User: I'm interested in a site built around an arginine in the middle of a basic strand, with a second arginine and a lysine just before it. The target is the DUF6538 domain-containing protein from Paracoccaceae, and the binder is a 72-residue minibinder.
Target sequence: MKPILRGTTYHLRKRVPQRYRPVEPRDTVWISLHTDSEKVAKAKAPAAWSELVEAWEAKLFGKEADAEQFFEAAK
Starting binder sequence: MKFSKKMSSNQIGDLAESEFYKHMANGGSAKEFQKLFDRDFLAVHPDLKGKDADPELVFEYEDMSDFIAENQ

Here is the predicted structure of the unmutated complex.
Amino acid sequence: MKPILRGTTYHLRKRVPQRYRPVEPRDTVWISLHTDSEKVAKAKAPAAWSELVEAWEAKLFGKEADAEQFFEAAK
Amino acid sequence: MKFSKKMSSNQIGDLAESEFYKHMANGGSAKEFQKLFDRDFLAVHPDLKGKDADPELVFEYEDMSDFIAENQ
Repeated sequence: MKPILRGTTYHLRKRVPQRYRPVEPRDTVWISLHTDSEKVAKAKAPAAWSELVEAWEAKLFGKEADAEQFFEAAK
Repeated sequence: MKFSKKMSSNQIGDLAESEFYKHMANGGSAKEFQKLFDRDFLAVHPDLKGKDADPELVFEYEDMSDFIAENQ
């Protein structure tokens, strides 16, 4: 994963995987690594990406839970 | 995989992602898929190694390579 300097701060540029399209309207995202050091940014990049993926997974799970609750209410 | 010069980087990524999961479901390896992606992508965009390579195509190549490595 190669960090990209944007102004004074390194970022990741990532394409949004198809699985997360229901909860992510953007095609591509920029994730701030909150550092002006390329070395620190490279070290932080995997965790930053994993956090975003986990947030997307949580949103998918929440949508599933909401749909299930609706079916329960309609019984 | 059938890429074309008319495809956007997003369309390239979506096609390759779909093909990756098919390849893995059929018992293929991520390493094999990387070689197939390189072959097919570079056949359409042979100038990726040049100084004037389109930055969007370079992005897509690198992003898909990361995706393959992350999902093996």
How does the starting design meet that arginine?

Expert: That arginine is the target's R15, following R13 and K14. The binder brings acids to the strip from two helices. In helix 1, D14 and E17 form salt bridges with R15; D14 also pairs with R21, while E17 rests on P17 and Q18 and H-bonds to the backbone of Q18. S18 H-bonds to Q18, and N10 packs against D27. In helix 3, E56 pairs with R13, D63 with K14 and R15, and E70 with K14, while also H-bonding to W49. F59 lies over R13, K14 and T28. All of this is modelled: every structure here is computed, and each effect on binding is a calculated interface score, not a laboratory result.

User: I'm worried S18T+L36I+D63E might wreck binding. Should I be?

Expert: No, S18T+L36I+D63E is predicted to enhance it, and it becomes the incumbent. T18 keeps the H-bond to the target's Q18. E63 keeps its salt bridge with K14 and its H-bond to the backbone of R15, and packs on both residues, but gives up the salt bridge with R15. Nearby, G13's backbone gains an H-bond to R15, while F59 loses its packing on K14. Residue 36, in helix 2, has no steady target contact. A plausible reading is that either acid suits this basic strip, though the gain can't be assigned to one edit.

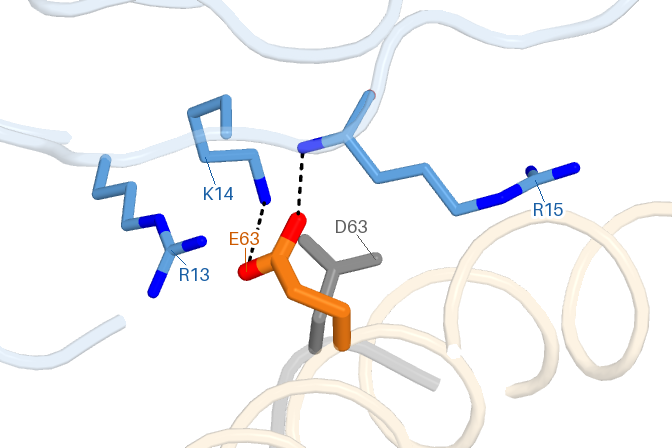
The D63E edit beside target residues R13, K14 and R15, with the old side chain gray, the new one orange and the target's residues blue. The close-ups each come from a single predicted structure, whose polar contacts are dashed; some don't hold up in repeat predictions, and the text doesn't count them.

User: For binding to the target, is the N10V+E17L variant an upgrade or a downgrade?

Expert: A downgrade, and a large one in the predictions; the incumbent stays. N10 packs on D27, and E17 holds R15 by a salt bridge, touches P17 and Q18, and H-bonds to the backbone of Q18. The model finds no reliable placement for the variant, so its new contacts can't be read. Leucine has no charge to offer R15, which may be part of the problem, but N10V came along too.

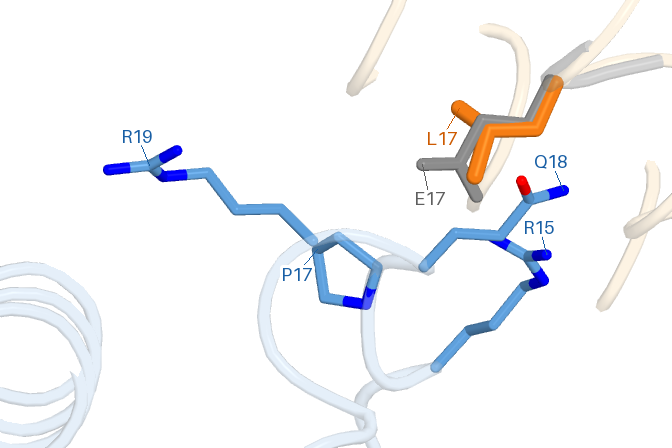
The E17L edit, laid onto the earlier design's pose, near target residues R15, P17, Q18 and R19.

User: I'd be grateful to learn whether D47I+L48K+F59E is expected to keep, gain or lose binding.

Expert: D47I+L48K+F59E is likely to lose binding, by a wide margin, so the incumbent stays. F59 packs on R13 and T28; E59 only grazes M1 and K2. E63 also loses its packing on R15 and its H-bond to that residue's backbone. N10 trades D27 for packing on R15 and an H-bond to T28, and E56 adds packing on R13. Loop positions 47 and 48 have no steady contact before or after. The likeliest reason is the loss of a broad aromatic surface, which a glutamate can't replace.

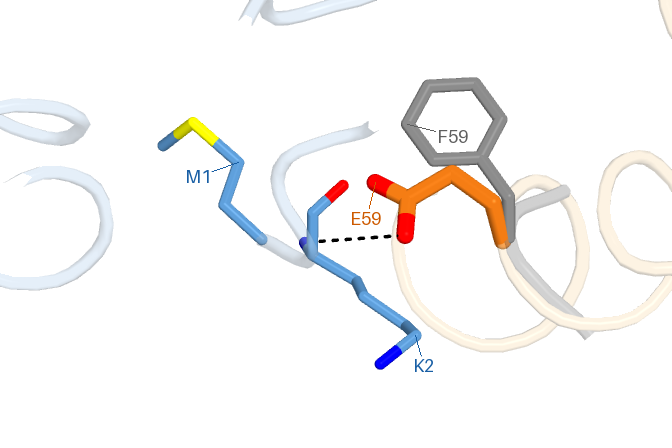
The F59E edit near target residues M1 and K2, with the old binder laid onto the new pose.

User: Estimate whether G13E+E17L+M64E improves, impairs or maintains binding.

Expert: It likely impairs binding, and severely; the incumbent stays. G13's backbone H-bonds to R15, M64 makes only slight contact with R15, and E17 has the salt bridge and Q18 contacts described earlier. No dependable pose emerges for the variant. Losing E17's charge opposite R15 is a plausible cause, but with three edits together the blame can't be divided.

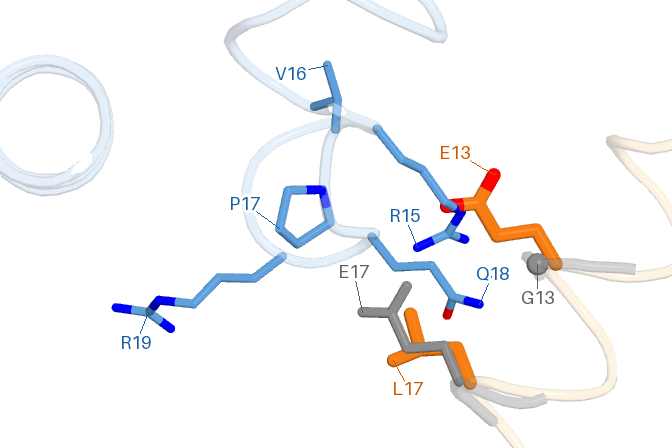
The G13E and E17L edits, laid onto the earlier design's pose, near target residues R15, V16, P17, Q18 and R19.

User: Which direction does predicted binding move with E17R+E56D+E70L?

Expert: Sharply downward, so the incumbent stays. E17 and E56 form salt bridges with R15 and R13, and E70 H-bonds to W49. The variant's pose is too uncertain to show what replaces them. E17R would set a positive charge against a positively charged R15, a likely source of repulsion, while E56D keeps its charge on a shorter side chain and E70L gives up polarity. Their separate effects are unknown.

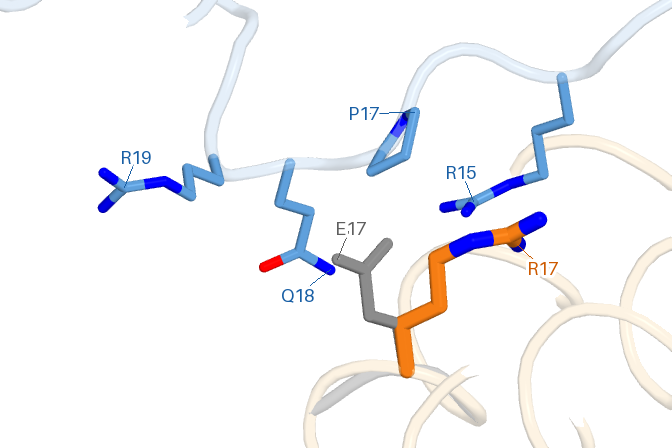
The E17R edit, laid onto the earlier design's pose, near target residues R15, P17, Q18 and R19.

User: I'm worried F59I+E63R+D66S might wreck binding. Should I be?

Expert: Yes, binding is predicted to worsen greatly with F59I+E63R+D66S, and the incumbent stays. F59 packs on R13 and T28, E63 pairs with K14 and contacts R15, and D66 lightly touches M1 and K14. The variant can't be placed with confidence. E63R probably hurts by putting a positive charge beside K14 and R15, though the other two edits may contribute.

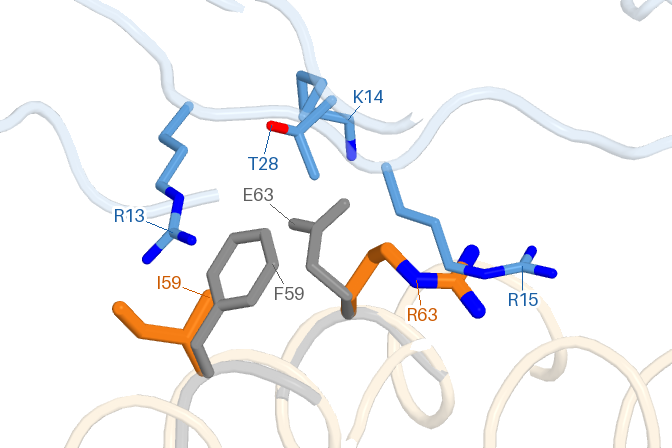
The F59I and E63R edits, laid onto the earlier design's pose, near target residues R13, K14, R15 and T28.

User: Is T18I+E56Q+E63D an upgrade or a downgrade for binding?

Expert: A downgrade, predicted to be large; the incumbent stays. T18's H-bond to the target's Q18 gives way to a faint touch from I18. Q56 still H-bonds to R13 but has no salt bridge. D63 pairs with both K14 and R15, and keeps its packing on R15 and its H-bond to the backbone there. N10 gains an H-bond to D27 and F59 packs on K14, but the backbone H-bonds from G13 to R15 and from D14 to Q18 disappear. Lost polarity at 18 and lost charge at 56 may explain the drop; D63's own contacts don't.

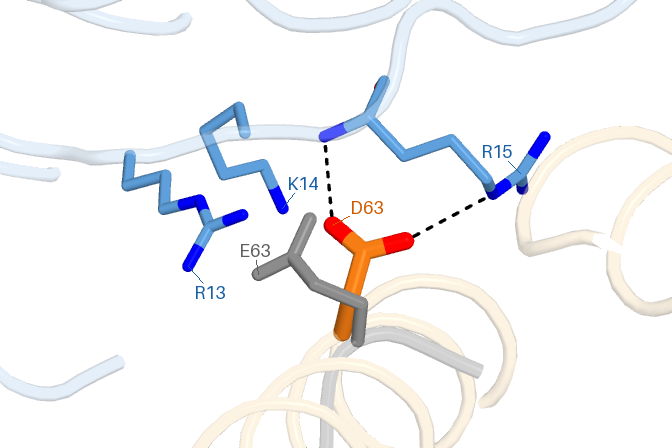
The E63D edit beside target residues R13, K14 and R15.

User: Is E32A+H45F+E63D expected to keep, gain or lose binding?

Expert: E32A+H45F+E63D is likely to gain binding, and it becomes the new incumbent. D63 keeps the salt bridge with K14, the H-bond to the backbone of R15 and the packing on R15. F59 now packs on K14 and R15 as well. Residues 32, in helix 2, and 45, in a loop, have no steady contact in either version. The wider aromatic packing may help, but the gain belongs to the set.

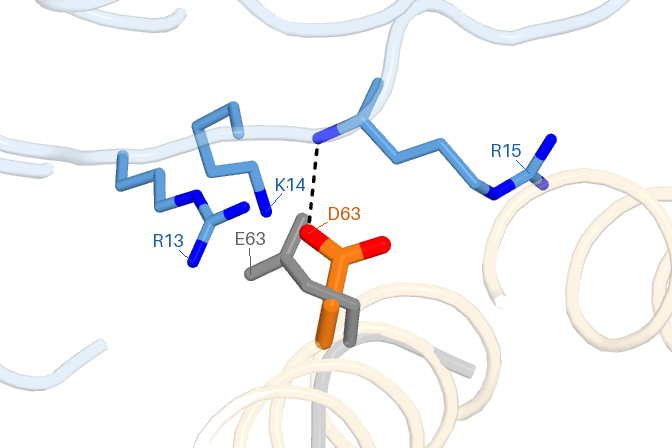
The E63D edit, in the design that also carries E32A and H45F, beside target residues R13, K14 and R15.

User: Estimate whether E56D+F59E improves, impairs or maintains binding.

Expert: It likely impairs binding, by a large amount, and the incumbent stays. D56 preserves the salt bridge with R13. F59, however, had covered R13, K14, R15 and T28, while E59 packs only on M1. D63 loses its packing on R15 and its H-bond to the backbone there. E60 gains a salt bridge with R15, and N10 leaves D27 to pack on R15 and H-bond to T28. Since the charge pair at 56 survives, the missing aromatic surface is the likelier culprit, though not a proven one.

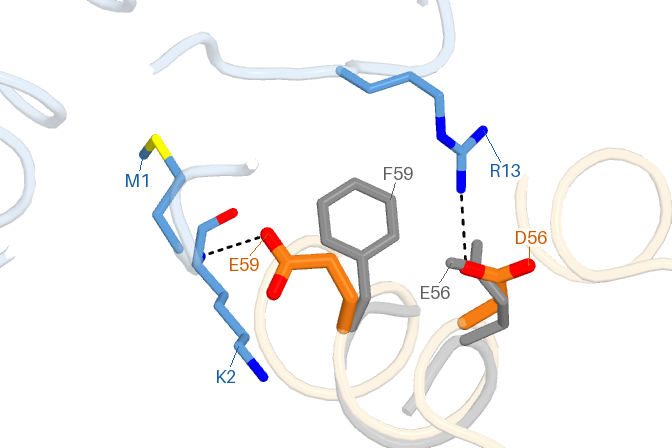
The E56D and F59E edits near target residues M1, K2 and R13, with the old binder laid onto the new pose.

User: Which direction does predicted binding move with T18R+L48K+M64F?

Expert: Steeply downward; the incumbent stays. T18's H-bond to the target's Q18 is lost, and R18 makes only marginal contact there. F64 brushes R15, and residue 48 remains out of contact. D14 packs on Q18 and E17 gains an H-bond to it, yet F59 loses R15 and T28, and D63 loses its packing on R15. A long, charged arginine may suit this spot less well than a small polar residue, but the three edits aren't separated.

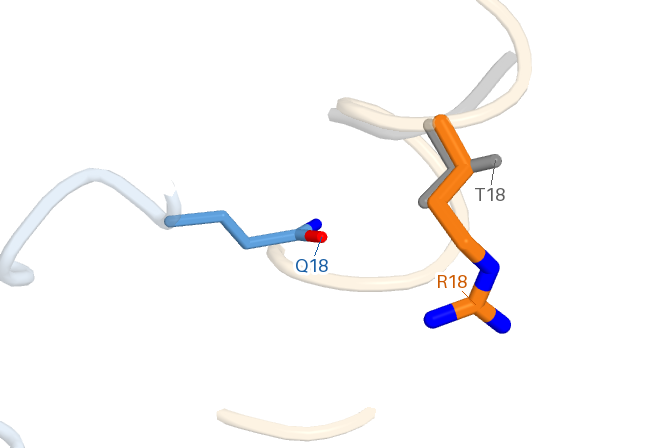
The T18R edit beside target residue Q18.

User: I'm worried E17D+E56D might wreck binding. Should I be?

Expert: Yes, E17D+E56D is predicted to weaken binding greatly, and the incumbent stays. E17 and E56 form salt bridges with R15 and R13, and E17 also reaches the backbone of Q18. No trustworthy pose is available for the pair. Both edits keep the negative charge but shorten the side chain, so length may matter at one or both positions.

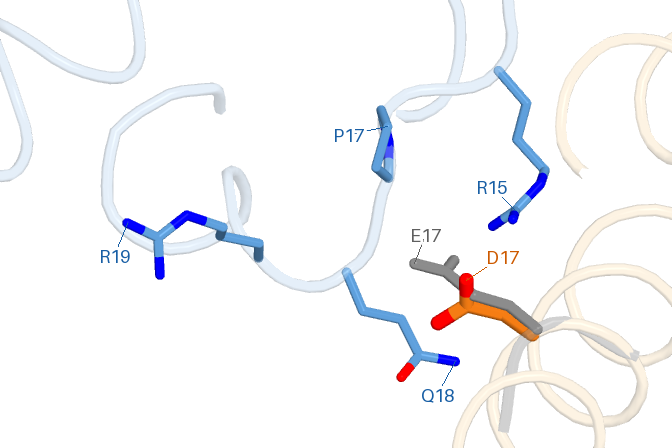
The E17D edit, laid onto the earlier design's pose, near target residues R15, P17, Q18 and R19.

User: Is F59M+E60Y+E70V an upgrade or a downgrade for binding?

Expert: A downgrade, again predicted to be large, so the incumbent stays. F59 spans R13, K14, R15 and T28; E60 just reaches R15; E70 pairs with K14 and H-bonds to W49. The variant's new contacts can't be resolved. Valine can't supply E70's charge or H-bond, and methionine isn't aromatic, so either change could contribute.

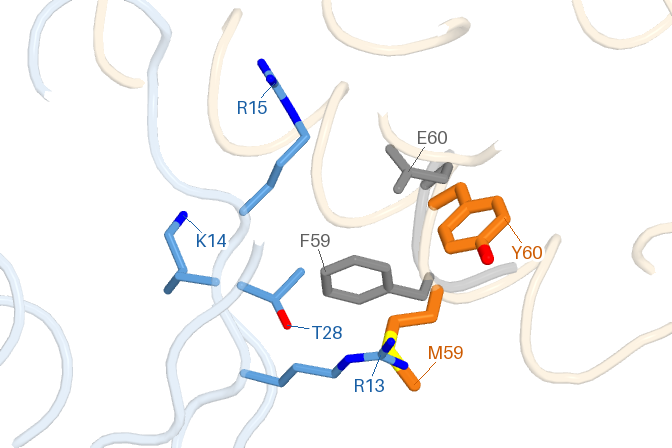
The F59M and E60Y edits, laid onto the earlier design's pose, near target residues R13, K14, R15 and T28.

User: Is D47I+E60V expected to keep, gain or lose binding?

Expert: D47I+E60V is likely to gain binding, and it takes over as the incumbent. The contacts don't explain why: residue 47 has no steady contact before or after, and E60's light touch on R15 simply vanishes with V60. The edits weren't separated, so neither can be credited.

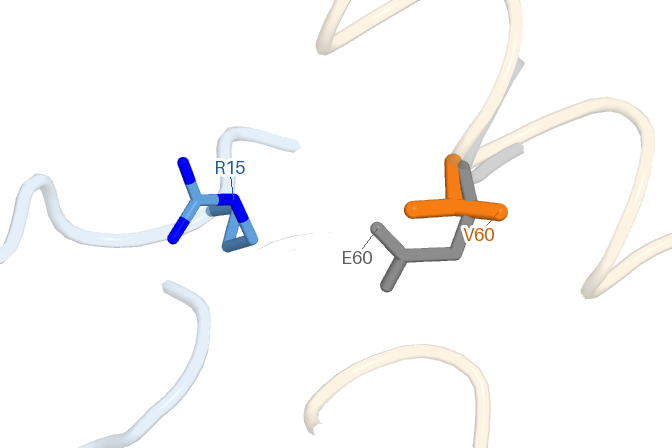
The E60V edit beside target residue R15.

User: Estimate whether F59A+D63F improves, impairs or maintains binding.

Expert: It likely impairs binding, and badly; the incumbent stays. F59 packs along R13, K14, R15 and T28, while D63 pairs with K14 and R15 and H-bonds to the backbone of R15. The model offers no firm pose for the variant. Alanine is much smaller than phenylalanine, and F63 has no charge for the basic strip, so both edits are plausible contributors.

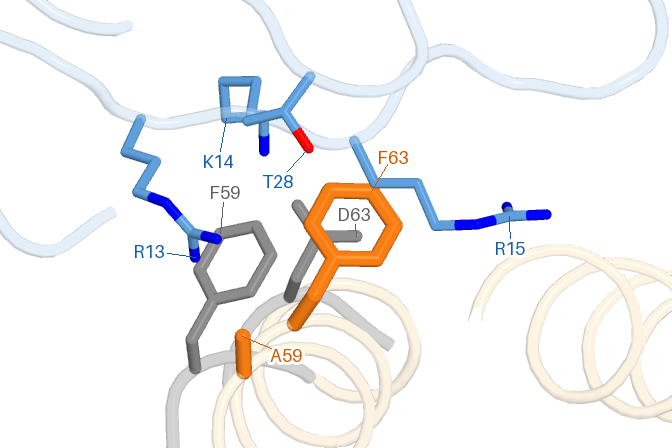
The F59A and D63F edits beside target residues R13, K14, R15 and T28.

User: Which direction does predicted binding move with T18N+M64F?

Expert: Nowhere; it stays about flat, and the incumbent is kept. N18 retains the H-bond to the target's Q18, and F64 touches R15 as lightly as M64 did. D63 loses its salt bridge with R15 but keeps the one with K14. Asparagine is another small polar residue, which probably explains why it is tolerated at 18.

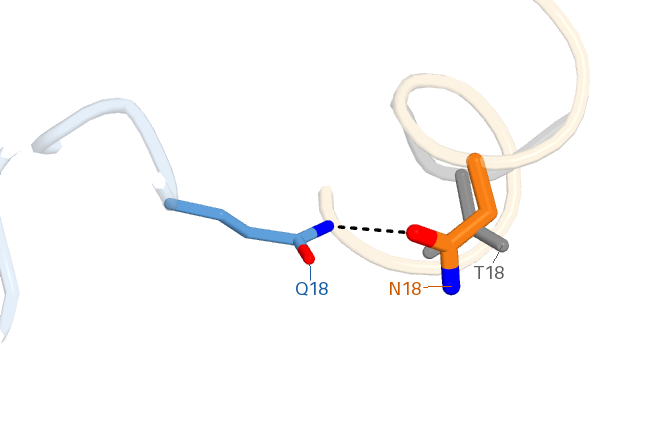
The T18N edit beside target residue Q18.

User: I'm worried G13E+T18Q+D66Y might wreck binding. Should I be?

Expert: Yes, G13E+T18Q+D66Y is predicted to worsen binding greatly, and the incumbent stays. G13 sits lightly against R15, T18 H-bonds to Q18, and D66 skims M1 and K14. The variant has no pose worth interpreting. D66Y removes a negative charge near K14, which may hurt, but the added bulk at 13 or 18 could matter just as much.

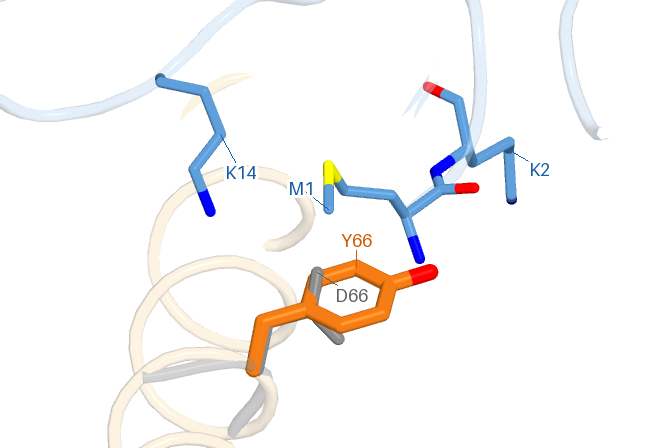
The D66Y edit, laid onto the earlier design's pose, near target residues M1, K2 and K14.

User: Is N10D+D63N+E70R an upgrade or a downgrade for binding?

Expert: A downgrade, with a large predicted loss; the incumbent stays. D10 swaps N10's packing on D27 for a backbone H-bond to R15, and puts like charges close together at D27. N63 keeps the packing on R15 and the H-bond to its backbone, but loses the salt bridges with K14 and R15. R70 packs on W49 without E70's H-bond to it or salt bridge with K14. D66 picks up a salt bridge with K14. Charge is the likely common thread, though the edits can't be ranked.

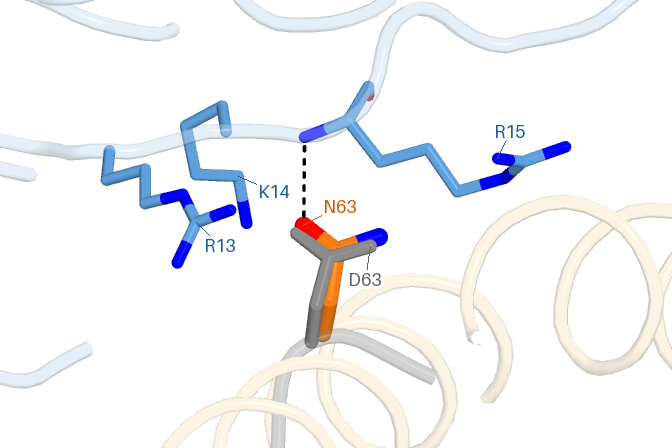
The D63N edit beside target residues R13, K14 and R15.

User: Which design is best overall, and what does this target want from a binder?

Expert: The best is the design that took the lead with D47I+E60V, predicted to be far better than the start. It differs from the start by S18T, E32A, L36I, H45F, D47I and E60V; residue 63 is aspartate again.
Final binder sequence: MKFSKKMSSNQIGDLAETEFYKHMANGGSAKAFQKIFDRDFLAVFPILKGKDADPELVFVYEDMSDFIAENQ

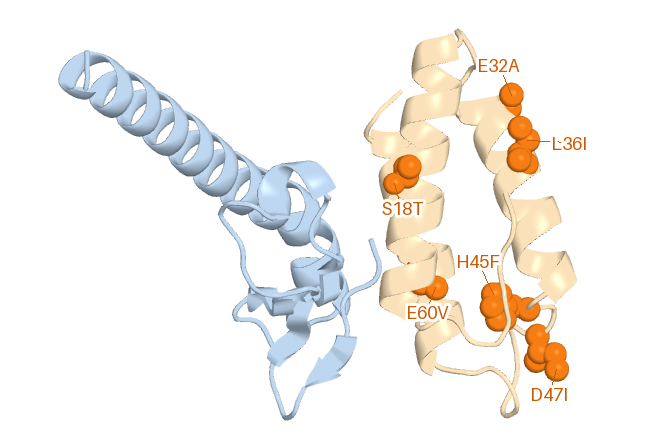
The whole final complex, target pale blue and binder pale orange, with the side chains that differ from the start as orange spheres.

User: And the general lessons?

Expert: The predictions favor acids facing the target's basic strip, with an aromatic residue among them. At 17, keep glutamate for R15 and Q18: leucine, arginine and even aspartate appear only in designs that fall far behind. At 59, keep phenylalanine over R13, K14, R15 and T28, since glutamate, isoleucine, methionine and alanine all accompany large losses. At 63, aspartate and glutamate both occur in improved designs, whereas arginine, phenylalanine and asparagine occur only in poor ones. At 18, choose a small polar residue: serine, threonine and asparagine all H-bond to Q18, while isoleucine, arginine and glutamine come with losses.

Glutamate is the safer choice at 56, for R13, and at 70, for K14 and W49, though the evidence there is entangled with other edits. The same doubt applies to keeping N10 by D27 and G13 near R15. Avoid positive charges against the basic strip and extra negative charge beside D27. Positions 32, 36, 45, 47 and 60 have little or no target contact and accept changes in improved designs, but the contacts don't reveal why those changes help.